Designing a minibinder against a VapC family toxin

A binder at this site had to cover hydrophobic side chains while living alongside the long, charged ones that surround them. The target, a type II toxin-antitoxin system VapC family toxin from a Chloroflexia bacterium, offered a mostly helical surface where aromatic and aliphatic residues lie among arginines and lysines. All structures and binding changes described here were computed, not measured in the lab.

The target sequence was: MIFLDANLFLRFLVPPESPELQRFAVQARSLWRGIRERTVRATTSEVVLHEVCYVLHSPRQYGYDVPKIVKAVTSLVMLPGLDFPSGDRDIYLRALDLWSQHPKLGFADSVIAARCERAGHELATFDRHFQDLSFLQLWQPASSGTDGT

The starting 90-residue minibinder was: SEIAFSAGDAADLKDALDDLAELIEEHAGPGIVPNVLRFMIESSRDQFASVIRAAGSSSSRAETSRRLNRIARDYEETRALFRSYMEDQR

Modelled complex:
Amino acid sequence: MIFLDANLFLRFLVPPESPELQRFAVQARSLWRGIRERTVRATTSEVVLHEVCYVLHSPRQYGYDVPKIVKAVTSLVMLPGLDFPSGDRDIYLRALDLWSQHPKLGFADSVIAARCERAGHELATFDRHFQDLSFLQLWQPASSGTDGT
Amino acid sequence: SEIAFSAGDAADLKDALDDLAELIEEHAGPGIVPNVLRFMIESSRDQFASVIRAAGSSSSRAETSRRLNRIARDYEETRALFRSYMEDQR
């Protein structure tokens, strides 16, 4: 089993701009072909997918818009040779879908929301972006007016 | 149950793969979604050629049908992604 870091996604997805990056892109494409054809078994984690999505989206990096990132990353996450433990594939697909519907969330917060949805957790957060997700149970701090019974 | 492939169905799938490859080459520009599209269609066409070569020499009829059905599903996914990409470009 091969664990993919973020550069295996980025060198495959992003058009190369130098001879060195072109060589990496060829190598990445060969590995991804094995993943699609099931001759290579690979995995990754949400930390890697977050880095991929962040680097693709950031205006200081590649600046791709959310719909393009979601389409590209979803297509890779669905490949048959890319294997995930414990239903994590469904979490990541749900997170990508949430992010496309709520672009201000970002991938990482979308994973947090997807995990809380799946498990029925209350989410403790100070980030207002989660308030737009009606399916979430948001943890409420204890009232400071305790003597106002 | 699995759908068996006839020789006519395989020829239709080959034509569909070739037609989609031409559309992607003509219409997909640079970018991350086009790179996925080119990758997917190239892989499917190579797998089709491999399946047909094996069918002529070593694979059972049932194995050939399973592999062709997989390629057909992959084609539909690639076609859907291409259509979605082209709609976003409008």
């Amino acid at each position: 089993m091969i664990f993919l870091d973020a550069n295996l996604f980025l060198r495959f997805l992003v058009p190369p701009e130098s001879p060195e990056l072109q060589r990496f892109a060829v190598q990445a494409r060969s590995l991804w072909r094995g993943i699609r054809e099931r001759t290579v078994r690979a995995t990754t984690s949400e930390v890697v997918l977050h880095e991929v999505c962040y680097v693709l989206h950031s205006p200081r990096q590649y600046g791709y818009d959310v719909p393009k990132i979601v389409k590209a990353v979803t297509s890779l996450v669905m490949l048959p040779g890319l294997d995930f433990p414990s239903g994590d594939r469904d979490i990541y697909l749900r997170a990508l879908d949430l992010w496309s519907q709520h672009p201000k969330l970002g991938f990482a917060d979308s994973v947090i929301a997807a995990r809380c949805e799946r498990a029925g957790h209350e989410l403790a957060t100070f980030d207002r972006h989660f308030q737009d997700l009606s399916f979430l149970q948001l943890w409420q701090p204890a009232s400071s007016g305790t003597d106002g019974t | 149950s699995e759908i068996a492939f006839s020789a006519g169905d395989a020829a239709d799938l080959k034509d569909a793969l070739d037609d989609l490859a031409e559309l992607i080459e003509e219409h997909a520009g640079p970018g991350i979604v086009p790179n996925v599209l080119r990758f997917m269609i190239e892989s499917s066409r190579d797998q089709f050629a491999s399946v047909i070569r094996a069918a002529g020499s070593s694979s059972s009829r049932a194995e050939t049908s399973r592999r062709l059905n997989r390629i057909a599903r992959d084609y539909e996914e690639t076609r859907a992604l291409f259509r979605s990409y082209m709609e976003d470009q409008r």

The binder met the target through helices 2 and 3. Each step introduced mutations into the best binder so far, called the baseline, and they were carried forward only if they improved on it.

The first step, V36A, shortened a helix 2 valine that rested against target A72. Predicted affinity fell sharply, and the variant could not be placed reliably on the target. The two lost methyl groups probably filled space that the target's small alanine leaves open.

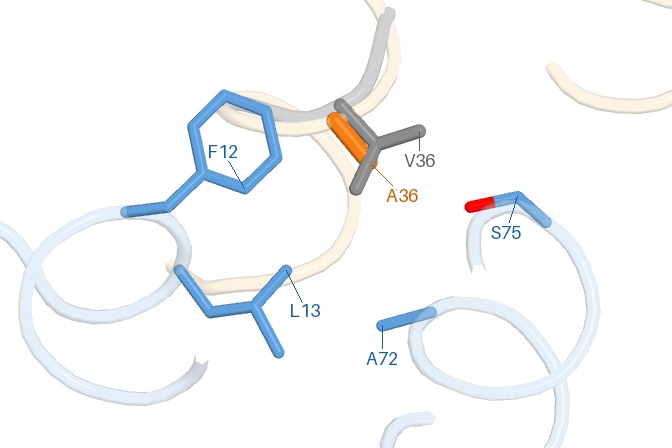
V36A is shown with target F12, L13, A72 and S75, with the old side chain gray, the new one orange and target residues blue. Only one of the repeated predictions is pictured each time, with dashes for its possible hydrogen bonds; a bond that most other predictions lack is treated as absent in the text.

I32M changed a helix 2 isoleucine nestled among target L13, V14, L56, Y64, K68, I69 and A72. The variant was expected to be a weaker binder. Methionine kept these neighbors except V14, and binder N35 lost its hydrogen bond to the backbone of target L13. A branched side chain seemed to fit this pocket better than a flexible, linear one.

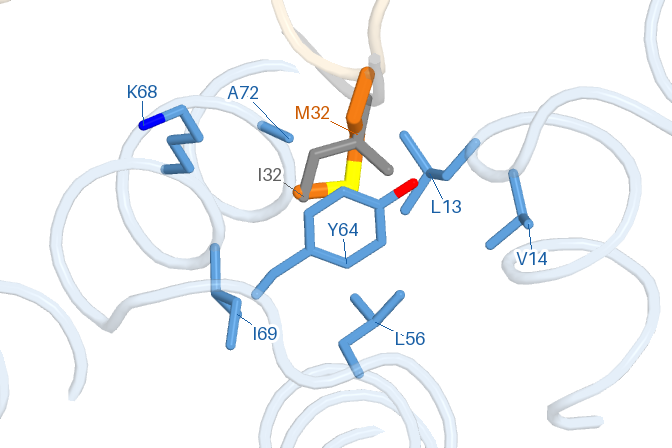
I32M is shown among target L13, V14, L56, Y64, K68, I69 and A72.

On helix 3, D88K reversed the charge of an aspartate that formed a salt bridge with target K71. It underperformed in silico. The new lysine hardly reached K71, and the missing ion pair was the likely cost.

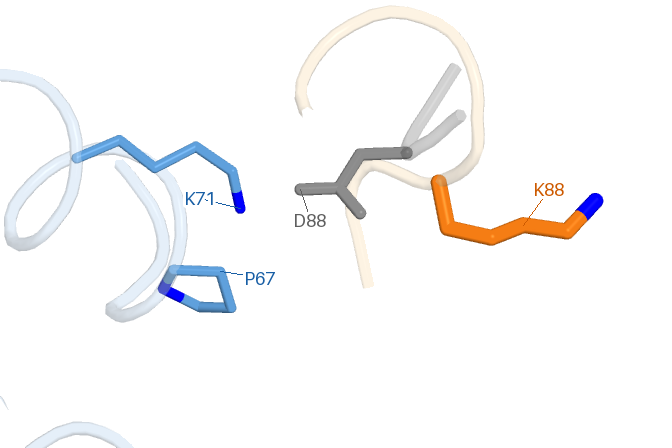
D88K is shown with target P67 and K71.

E42K reversed a charge on helix 2, where the glutamate only grazed target R29 and R33. Predicted affinity was essentially unchanged. The lysine lay near the like charge of R33, but there was apparently little interaction to lose.

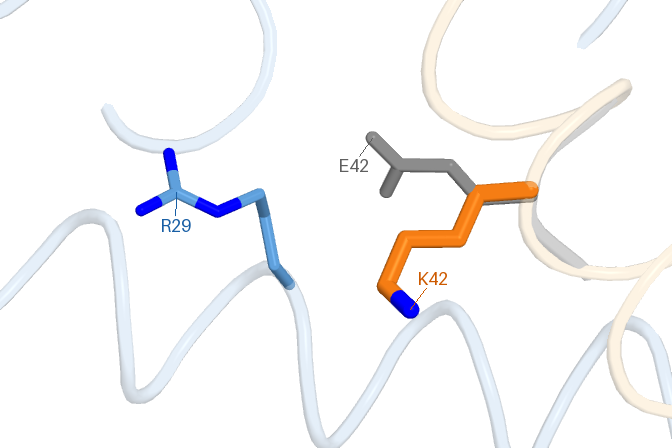
E42K is shown beside target R29.

Next came M40Y/D88Q/Q89E. The helix 2 methionine lay against target R36, while on helix 3 the aspartate paired with target K71 and the glutamine brushed target K68. Together the mutations were expected to reduce affinity. The tyrosine contacted target R36, S75 and L79 and hydrogen-bonded to the S75 backbone, and the glutamate formed a salt bridge with K68. However, the ion pair with K71 became a neutral hydrogen bond, and binder D74 lost its salt bridge to R36. Those losses may have outweighed the gains.

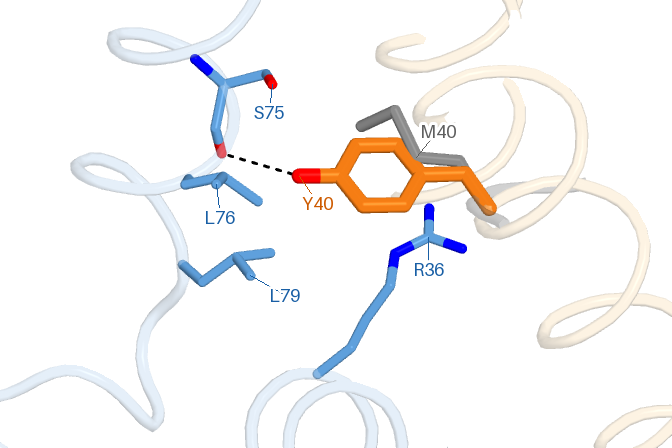
M40Y is shown with target R36, S75, L76 and L79.

T78A trimmed a helix 3 threonine in marginal contact with target R36. The variant performed like the baseline in silico. Alanine made no lasting target contact, suggesting that the threonine had contributed little.

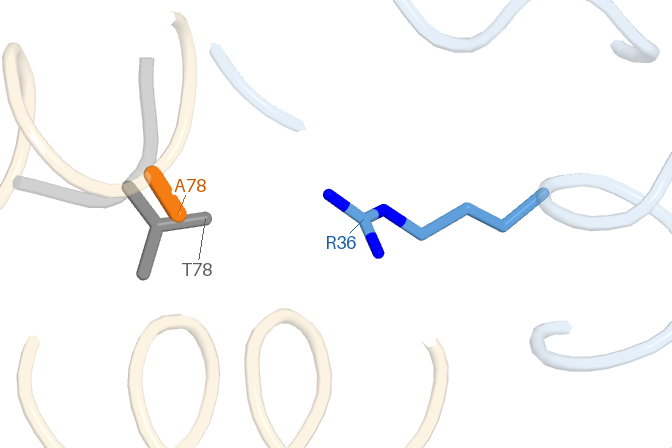
T78A is shown near target R36.

G56E added an acidic side chain at a helix 2 position away from the interface. Predicted affinity stayed about level, presumably because the glutamate did not engage the target either.

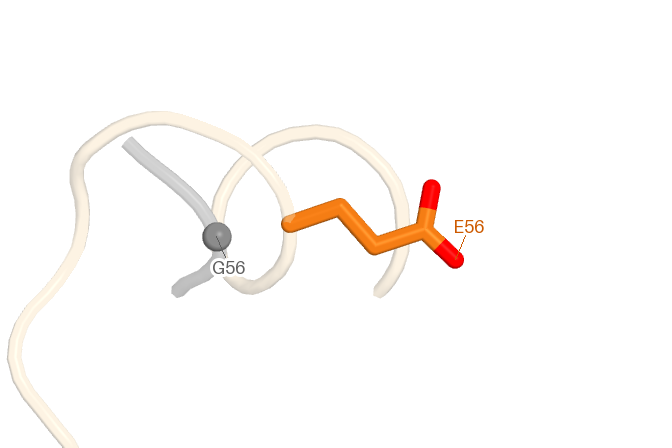
G56E is shown with no target residue close enough to be drawn.

M40R/T78R placed arginines at two binder positions near target R36, which the methionine contacted and the threonine skimmed. This variant was expected to be a much weaker binder, and no dependable complex emerged. Crowding positive charges around R36 was a plausible cause, though the step did not separate the two mutations.

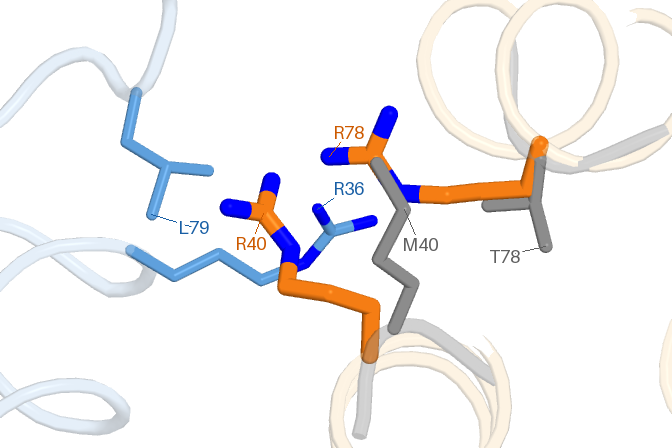
M40R/T78R is laid onto the earlier design's pose, with target R36 and L79.

I32A/N35D altered both the isoleucine in the target's hydrophobic pocket and the helix 2 asparagine that bonded to the backbone of target L13. Predicted affinity dropped steeply, leaving the binding mode uncertain. Alanine would leave much of the pocket empty, and aspartate lacks asparagine's hydrogen bond donor, so either could have been responsible.

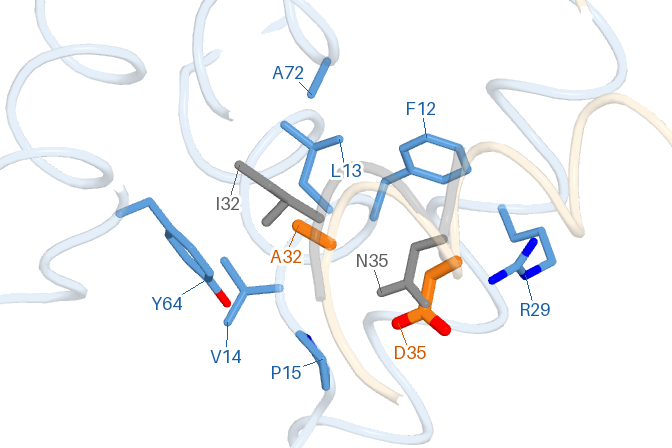
I32A/N35D is laid onto the earlier design's pose, with target residues including L13, V14, Y64 and A72.

F39Y added a hydroxyl to a helix 2 ring that sat against target F12, W32, R33 and R36. It was expected to reduce affinity greatly. The tyrosine kept those neighbors and even hydrogen-bonded to the backbone of W32 and R33, but binder S44 and D74 lost their polar links to R36. Accommodating the hydroxyl may have disturbed the surrounding interface by more than the new bonds repaid.

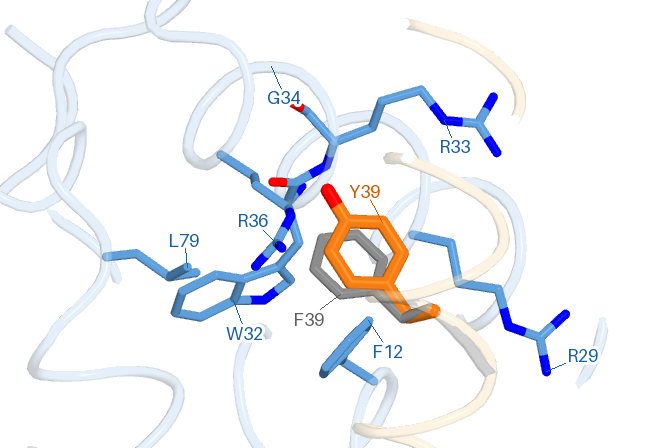
F39Y is shown with target residues including F12, W32, R33 and R36.

V33A/S44N changed two helix 2 residues, a valine lying against target K68 and K71 and a serine hydrogen-bonded to target R36. The pair underperformed in silico. Asparagine preserved the bond, while alanine contacted target K71 and A72. Despite some gains elsewhere, binder I32 lost touch with target V14 and I69, and binder N35 lost its backbone partner, hinting that this end of the helix had loosened.

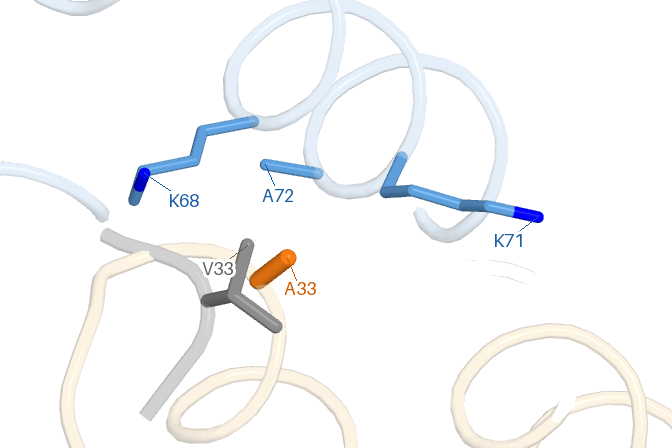
V33A is shown with target K68, K71 and A72.

M40L/Q89E replaced the methionine against target R36 and the glutamine at the edge of target K68. Predicted affinity rose, and this became the baseline. Leucine stayed against R36, now with a backbone hydrogen bond, and binder S43 also bonded to that arginine. The glutamate formed a salt bridge with K68. Both mutations may have helped, but neither was tried alone.

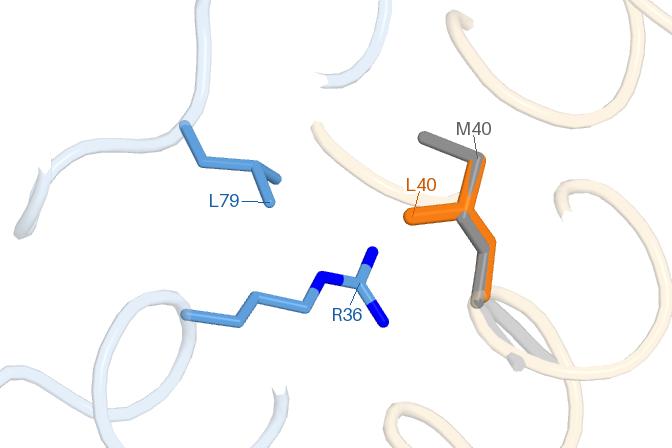
M40L is shown with target R36 and L79.

L40I/S84N exchanged that leucine beside target R36 for its isomer and enlarged a helix 3 serine that scarcely met target K71. No appreciable change in affinity was predicted. Isoleucine kept the backbone bond but not the side-chain packing with R36, whereas asparagine hydrogen-bonded to K71. The effects may have cancelled, and neither mutation was kept.

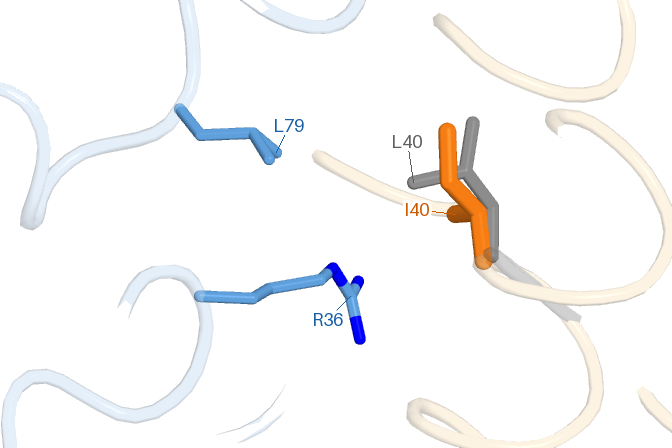
L40I is shown with target R36 and L79.

S43T added a methyl group to a helix 2 serine that touched and hydrogen-bonded to target R36. It was expected to enhance affinity and was carried forward. Threonine retained the bond and leaned against target R33, so the gain probably came from adding nonpolar contact without giving up the hydroxyl.

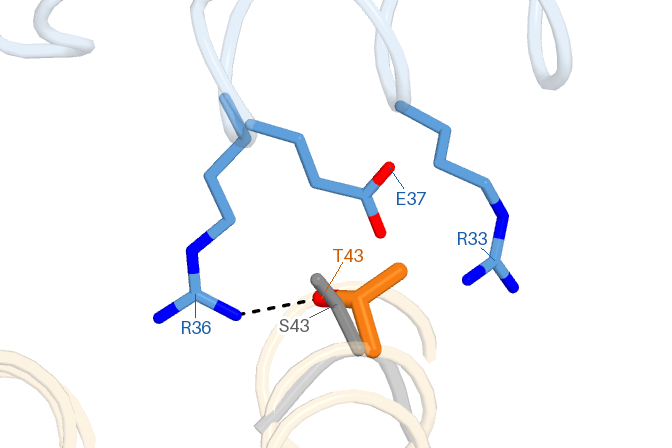
S43T is shown with target R33, R36 and E37.

V33E/Q47N/S84D changed the valine against target K68 and K71, a helix 2 glutamine now just touching target E37, and the serine near K71. Predicted affinity fell a long way. Neither new acid formed a salt bridge, and although the asparagine bonded to E37, binder T43 lost its bond to target R36 and binder L81 lost contact with K71. Simply putting acids near lysines appeared insufficient, though no single mutation could be blamed.

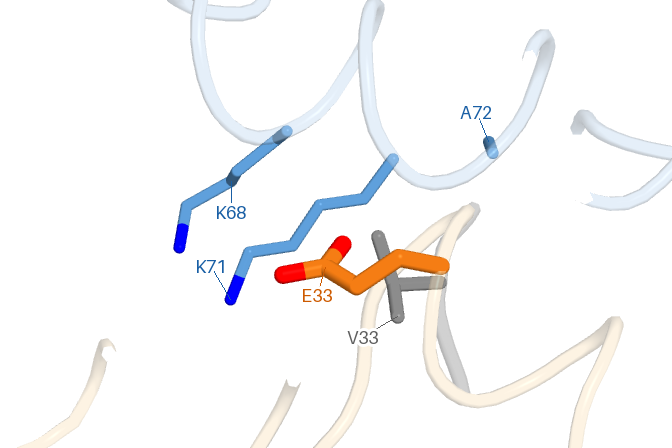
V33E is shown with target K68, K71 and A72.

E2D/S6T/L40K combined two conservative loop mutations, both away from the target, with replacement of the leucine against target R36. The variant underperformed badly in silico. The loop residues still made no steady contact, while the lysine brought its charge close to R36, making repulsion the likeliest explanation.

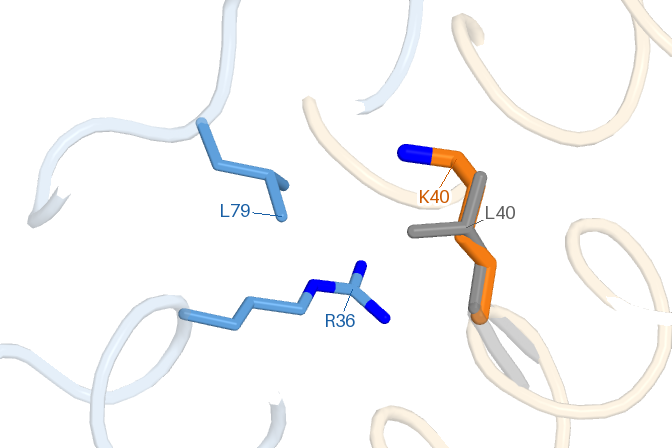
L40K is shown with target R36 and L79.

L40R changed only that leucine beside target R36. The result was expected to be a far weaker binder. The backbone hydrogen bond survived, but side-chain packing gave way to a close approach of like charges. This isolated the position and supported repulsion as a factor in the earlier variants with a basic residue there.

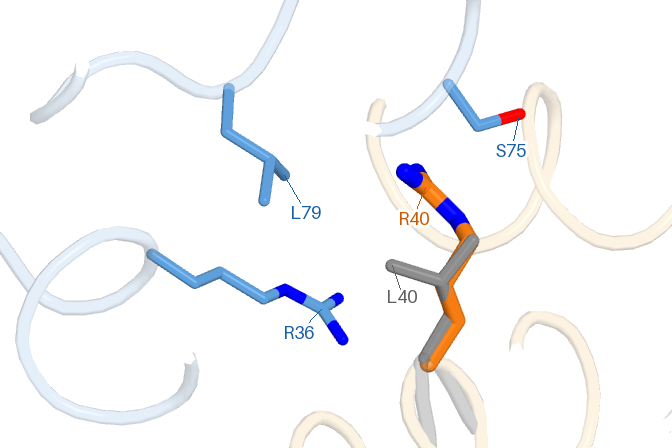
L40R is shown with target R36, S75 and L79.

F39L/S44D/D74E altered three neighbors of target R36. The phenylalanine also lay against target F12, R29, W32 and R33, while the serine hydrogen-bonded to R36 and the helix 3 aspartate formed a salt bridge with it. The combination outperformed the baseline in silico and replaced it. Leucine kept the ring's partners except R36, the new aspartate took over the salt bridge to R36, and the longer glutamate paired with target R38. Binder V36 also reached target L76, although binder L40 and T43 lost their hydrogen bonds to R36. Giving each arginine its own carboxylate may have helped, but the credit belonged to the set.

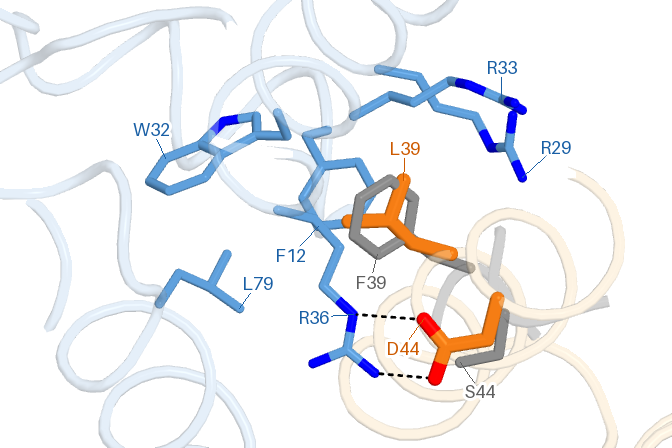
F39L/S44D is shown with target F12, R29, W32, R33, R36 and L79.

L39Y/L81W put aromatic rings in place of two leucines, one against target F12, R29, W32 and R33 and the other, on helix 3, against target K71. Predicted affinity fell heavily, with no trustworthy placement from which to read contacts. Tyrosine at binder position 39 had already fared poorly alone, so the tryptophan's share remained unknown.

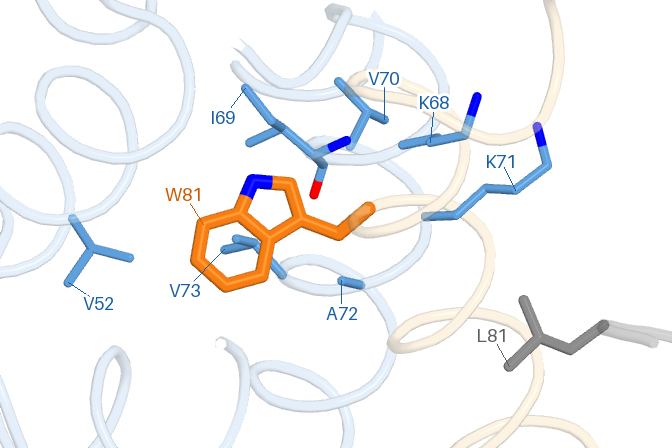
L81W is laid onto the earlier design's pose, with target residues including K68, K71 and A72.

The best design therefore carried F39L/M40L/S43T/S44D/D74E/Q89E. It was expected to be a much stronger binder than the starting design, and its interface was modelled with confidence.

Its sequence was: SEIAFSAGDAADLKDALDDLAELIEEHAGPGIVPNVLRLLIETDRDQFASVIRAAGSSSSRAETSRRLNRIAREYEETRALFRSYMEDER

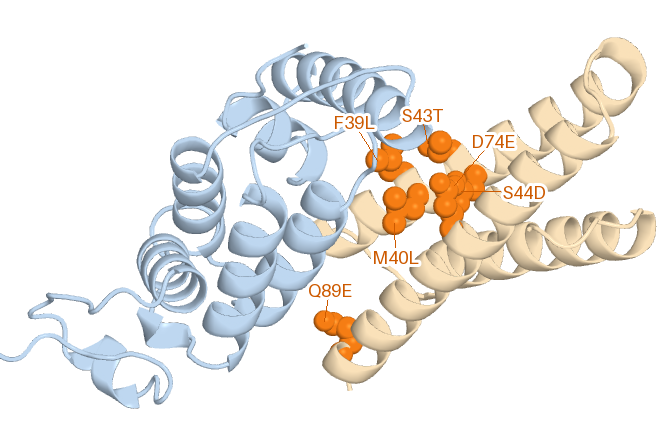
The whole final complex is shown with the target pale blue, the binder pale orange and the side chains that differ from the start as orange spheres.

For this target, the predictions favored a hydrophobic stripe along binder helix 2, with isoleucine at 32 in the pocket around target L13 and Y64, valine at 36 over target A72, and nonpolar residues at 39 and 40, both leucine in the best design. Threonine was preferred to serine at 43. Binder V33 and N35 seemed worth keeping, although they were changed only in combinations. Around this stripe, the favored design placed acids where they could form salt bridges: binder D44, E74, D88 and E89 with target R36, R38, K71 and K68, respectively. Of these, only D88 was tested alone. Binder D46 and E42 also paired with target R33 and R29, although position 42 had earlier tolerated lysine. The predictions argued against shrinking 36, replacing the isoleucine at 32, putting tyrosine at 39, or introducing positive charge at 40 or 88.